# Single-residue changes in a minibinder against a phosphohistidine phosphatase

## Starting design

The starting design was a 67-residue helical minibinder directed at a phosphohistidine phosphatase from Actinomycetota.

Target sequence: MDSRYAWCSTLLVIRQTKAMRFLTIVRHCEAEPGTDDFVRTLTDRGRRQAEEIRTRVLDSERLAKYGPVTALVSSSARTRETYALGFAGTAFVHALETSELIYNGHREVTPYEVLEQLAAIDPVRESLLVIGHFPWIWQLVSELTEEIPEPLVSDYPVGTAVVLAIPEDEQVGLRHYEVAAVYIPTI

Starting binder sequence: MELSWPELKRRLRELVAAGRLDSPETEAVFDAQGEKIAREFPPHAARYEEIRASGDRSALAAYLIDF

All structures and binding outcomes were computed, and none was measured in the laboratory.

In helix 1 of the binder, W5 and P6 lay along the target's G105–E108 loop, and R13 formed a salt bridge with target D37. Binder F41, P43 and H44, leading into helix 3, covered a largely nonpolar patch around target F134, P135 and W138. At the binder's C-terminus, D66 paired with target R27, and F67 rested on the same patch. Each mutant was made from the working design, the best found up to that point, and compared with it.

## Mutant 1: R13M

Binding to the target under R13M was predicted to be preserved. Methionine gave up the salt bridge to target D37 and lay against T35, D36, D37 and R40. Binder K9 took over the pairing with D37, which may have offset the loss. R13 was retained.

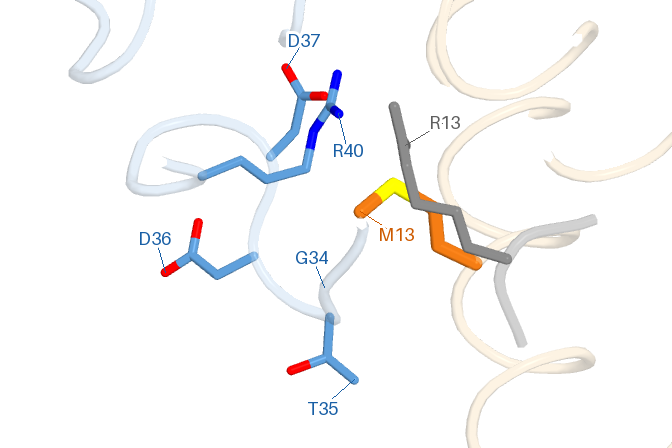
R13M beside target G34–D37 and R40, with the old side chain gray, the new one orange and the target's residues blue. The close-ups each come from a single predicted structure, whose polar contacts are dashed; the description keeps to bonds found in a majority of the models.

## Mutant 2: A46S

The predicted effect of A46S on affinity was strongly beneficial. In helix 3, alanine had made no persistent target contact, and serine only grazed target S154. Elsewhere, binder R13 gained hydrogen bonds to the backbone of target G34 and T35, and binder D66 a salt bridge to target R40, suggesting an indirect effect on how the binder sat. A46S entered the working design.

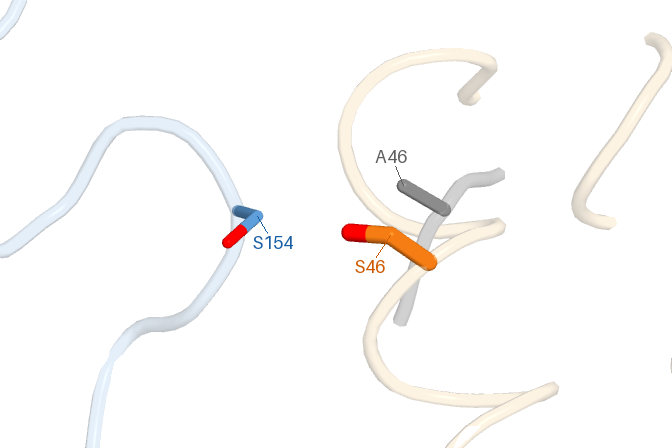
A46S near target S154.

## Mutant 3: F67P

For F67P, predicted binding was much lower. The terminal proline still touched target F134 and made a backbone hydrogen bond to R27, but its small ring probably replaced an aromatic one poorly. Binder F41 also lost contact with target W138. F67 was kept.

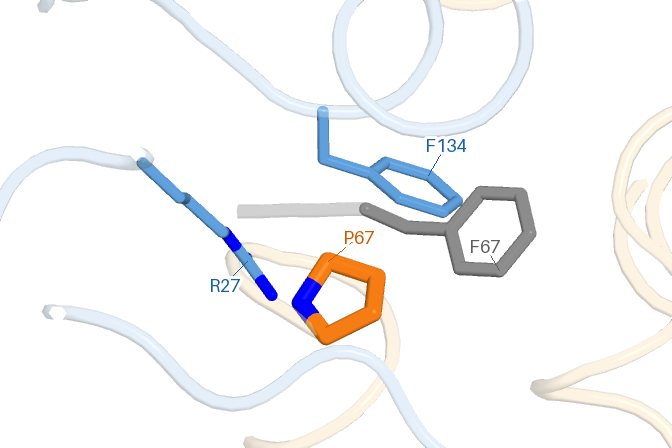
F67P with target R27 and F134.

## Mutant 4: H44F

Benchmarked against the working design, H44F ranked about equally for predicted binding. Phenylalanine reproduced histidine's packing on target F134, W138, S154 and D155, without the hydrogen bonds to W138 and the S154 backbone. Those bonds therefore appeared dispensable. The change was not adopted.

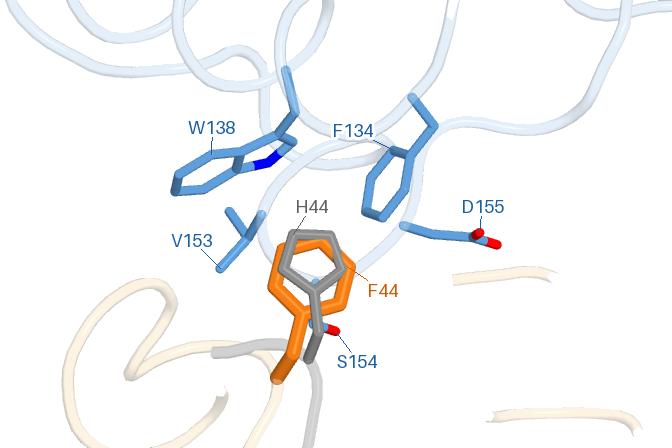
H44F among target F134, W138 and V153–D155.

## Mutant 5: H44L

Modelled binding under H44L was improved. Leucine also lacked the hydrogen bonds, but stayed against target F134, W138 and S154. New packing appeared between binder R47 and target D155, binder Y63 and target F134, and binder F67 and target P135. A compact, branched side chain may have let these neighbors settle closer. H44L joined A46S in the working design.

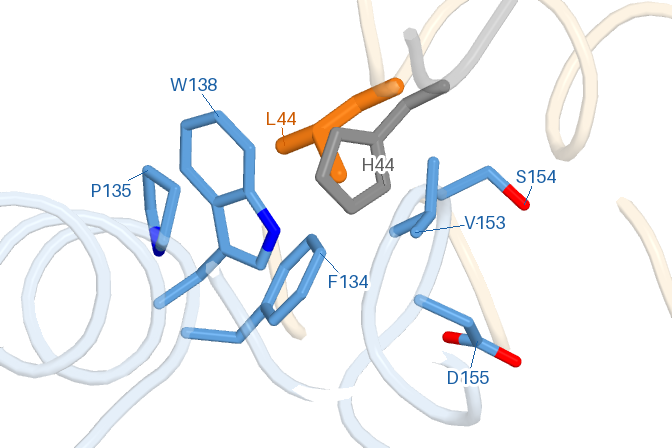
H44L against target F134, P135, W138 and V153–D155.

## Mutant 6: L64A

No appreciable effect on affinity was expected from L64A. Neither leucine nor alanine at this helix 4 position engaged the target consistently. Binder D66 came close to the like-charged target D37, at no evident cost. L64 stayed.

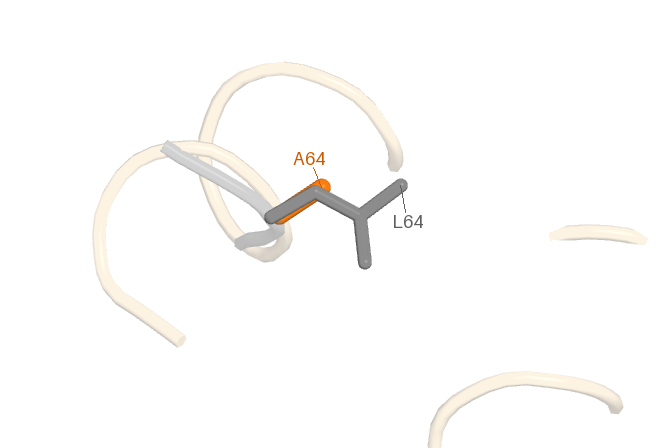
L64A, with no target residue close enough to draw.

## Mutant 7: K9P

For K9P, computed binding was sharply lower. Lysine had only brushed target N104, and proline made no lasting contact. Proline lacks the backbone hydrogen-bond donor that a helix needs, so it probably distorted helix 1. Binder R13 now lay near the like-charged target R40, and binder Y63 left target F134. K9 was retained.

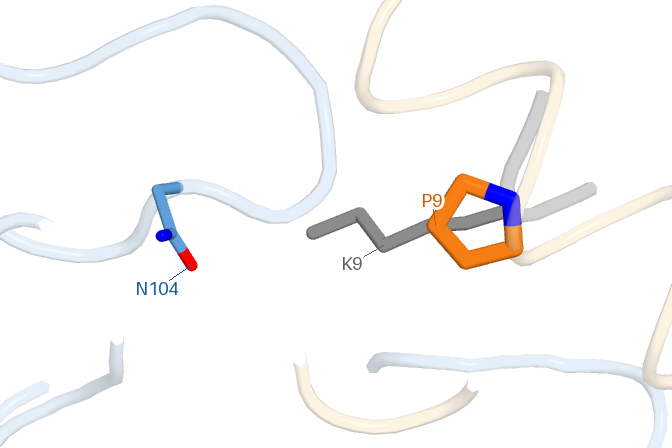
K9P near target N104.

## Mutant 8: V29L

Relative to the working design, V29L ranked far lower for predicted binding. This helix 2 position had no stable target contact with either residue, so direct contacts did not explain the result. The larger side chain may have shifted the binder's helices, since binder R13 lost its packing on target T35 and D37. V29 was kept.

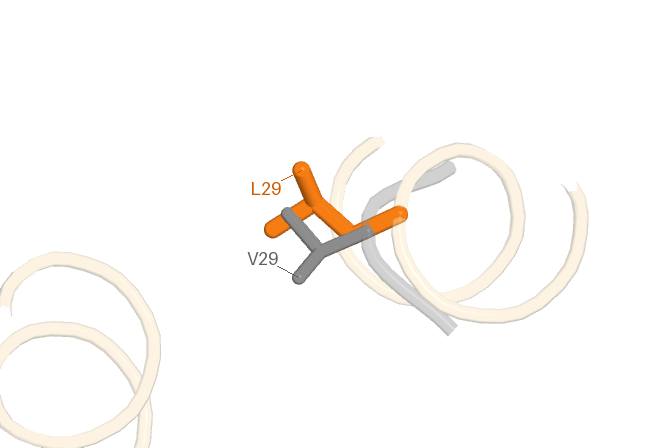
V29L, with the old binder laid onto the new pose and no target residue close enough to draw.

## Mutant 9: F41M

Binding under F41M was predicted to be severely impaired. In the loop before helix 3, methionine kept phenylalanine's contacts with target P135 and Q139 and added W138, but binder R13 lost its packing on target T35 and D37. A rigid ring may have positioned the binder better than a flexible chain. F41 remained.

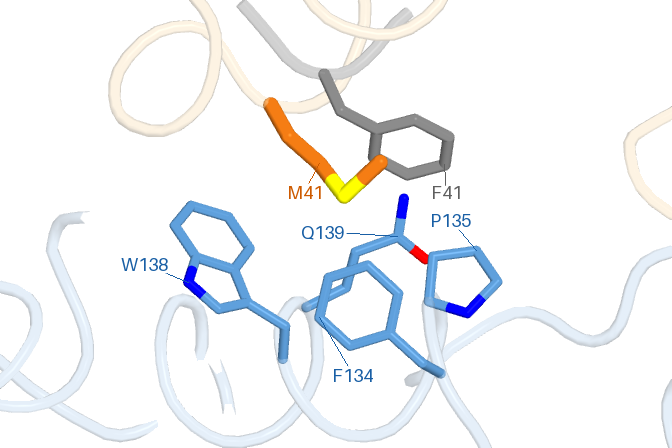
F41M over target F134, P135, W138 and Q139.

## Mutant 10: L44T

The modelled effect of L44T on affinity was highly detrimental. Leucine's packing on target F134, W138 and S154 gave way to a hydrogen bond between the backbones of T44 and target S154. Binder P43 also left target W138. Threonine was probably too short and polar to cover this aromatic surface, and was not adopted.

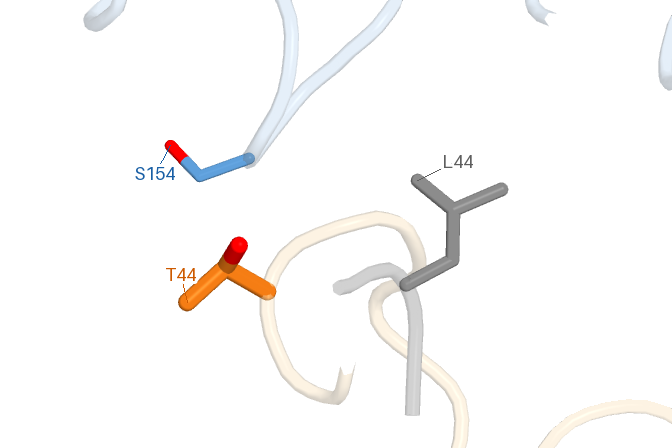
L44T near target S154, with the old binder laid onto the new pose.

## Mutant 11: L44M

For L44M, predicted binding was lower. Methionine retained leucine's partners and reached target D155, but binder R47 lost its packing on D155, as did binder Y63 on target F134. Nonpolar character alone was apparently insufficient, and shape also mattered. L44 was kept.

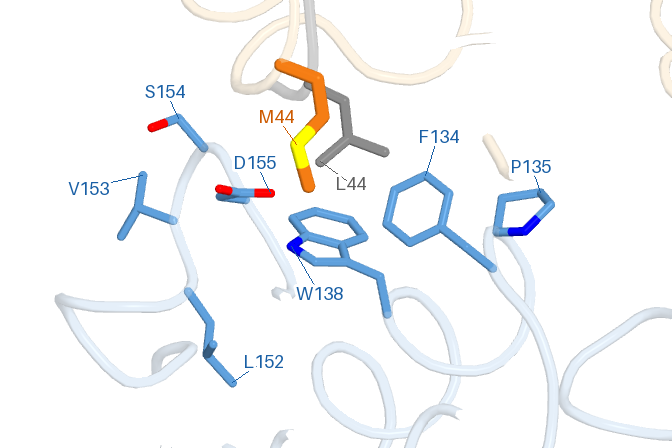
L44M among target F134, P135, W138 and L152–D155.

## Mutant 12: R13M

Compared with the working design, now carrying A46S and H44L, R13M again ranked about equally for predicted binding. Arginine's hydrogen bonds to the target G34 and T35 backbone and its salt bridge to D37 were exchanged for packing on T35–D37 and R40. Binder K9 once more paired with target D37. R13 stayed in place.

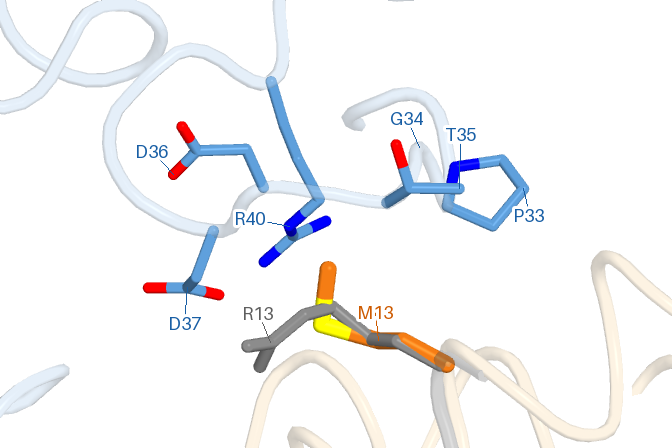
R13M along target P33–D37 and R40.

## Mutant 13: R13V

Computed binding under R13V was greatly impaired. Valine touched only target T35, losing arginine's polar contacts without a substitute salt bridge from binder K9. Given the tolerance of methionine, reach seemed more important here than charge, although valine's low helix propensity may have contributed. The change was discarded.

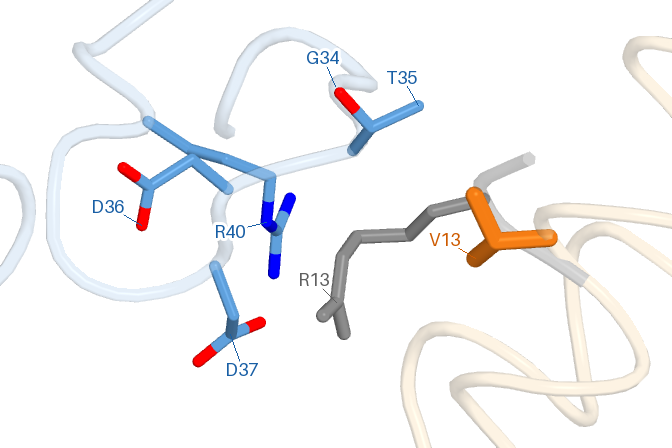
R13V beside target G34–D37 and R40.

## Mutant 14: L44Y

The expected effect of L44Y on affinity was detrimental. Tyrosine extended beyond leucine's partners to target V153, D155 and Y156, and hydrogen-bonded to W138 and the L152 backbone. However, binder P43 lost its packing on target W138, and binder R13 on target T35. The bulky ring may have gained its contacts at the expense of the overall fit. L44 was retained.

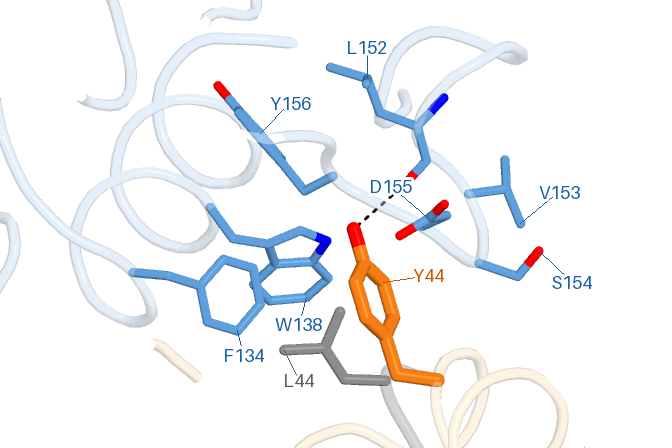
L44Y with target F134, W138 and L152–Y156.

## Mutant 15: D66M

For D66M, predicted binding was far lower. The helix 4 aspartate had formed salt bridges with target R40 and R78, which neutral methionine could not replace. The mutant could not be placed reliably on the target, so the importance of this charge was only inferred. D66 was kept.

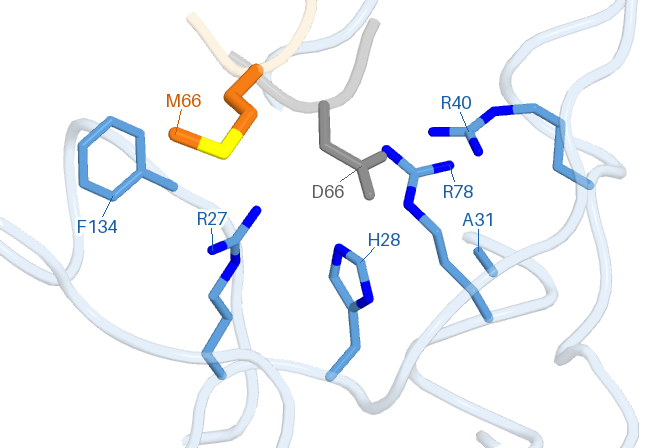
D66M near target R27, H28, R40, R78 and F134.

## Mutant 16: L44R

Set against the working design, L44R ranked much lower for predicted binding. The resulting pose was too uncertain to assign contacts. A long, charged side chain was presumably ill suited to the surface of target F134 and W138 that leucine had covered. L44 remained.

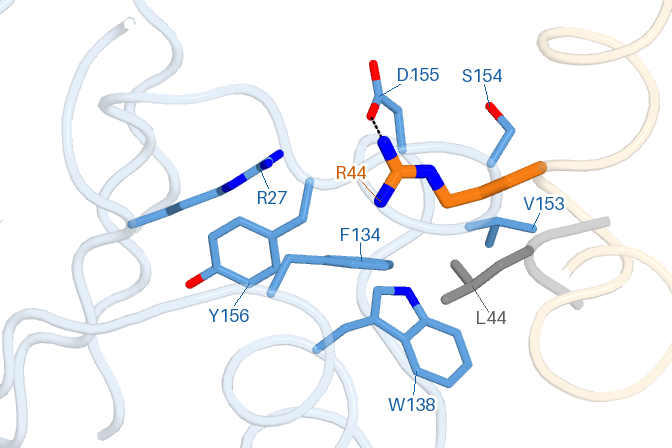
L44R near target R27, F134, W138 and V153–Y156.

## Final design

The best design carried A46S and H44L. Its predicted binding was far better than that of the starting design, and its interface was modelled with confidence.

Final binder sequence: MELSWPELKRRLRELVAAGRLDSPETEAVFDAQGEKIAREFPPLASRYEEIRASGDRSALAAYLIDF

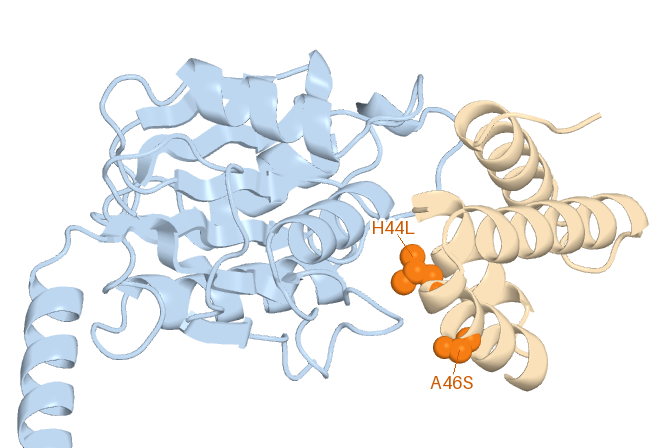
The final complex, with the target pale blue, the binder pale orange and the side chains that differ from the start as orange spheres.

## What the predictions favored

The predictions favored nonpolar coverage of target F134, P135 and W138, supplied by binder F41, P43, L44, Y63 and F67. Phenylalanine outperformed the alternatives tried at 41 and 67. Position 44 preferred medium-sized, branched leucine to methionine or a ring, while threonine and arginine fared very poorly. Nearby, serine was favored over alanine at 46, probably indirectly.

Around this patch, the predictions favored an acidic residue at binder position 66, facing target R40 and R78, and a long side chain at 13, either arginine or methionine, along target T35–D37. Binder W5 and P6 on the target G105–E108 loop, and binder R47 paired with target D155, completed the interface but were not varied.

The predictions argued against proline within helix 1, a short side chain at 13, loss of the charge at 66 and enlargement of V29 to leucine. Additional contacts at a changed residue did not ensure better modelled binding when others were lost elsewhere.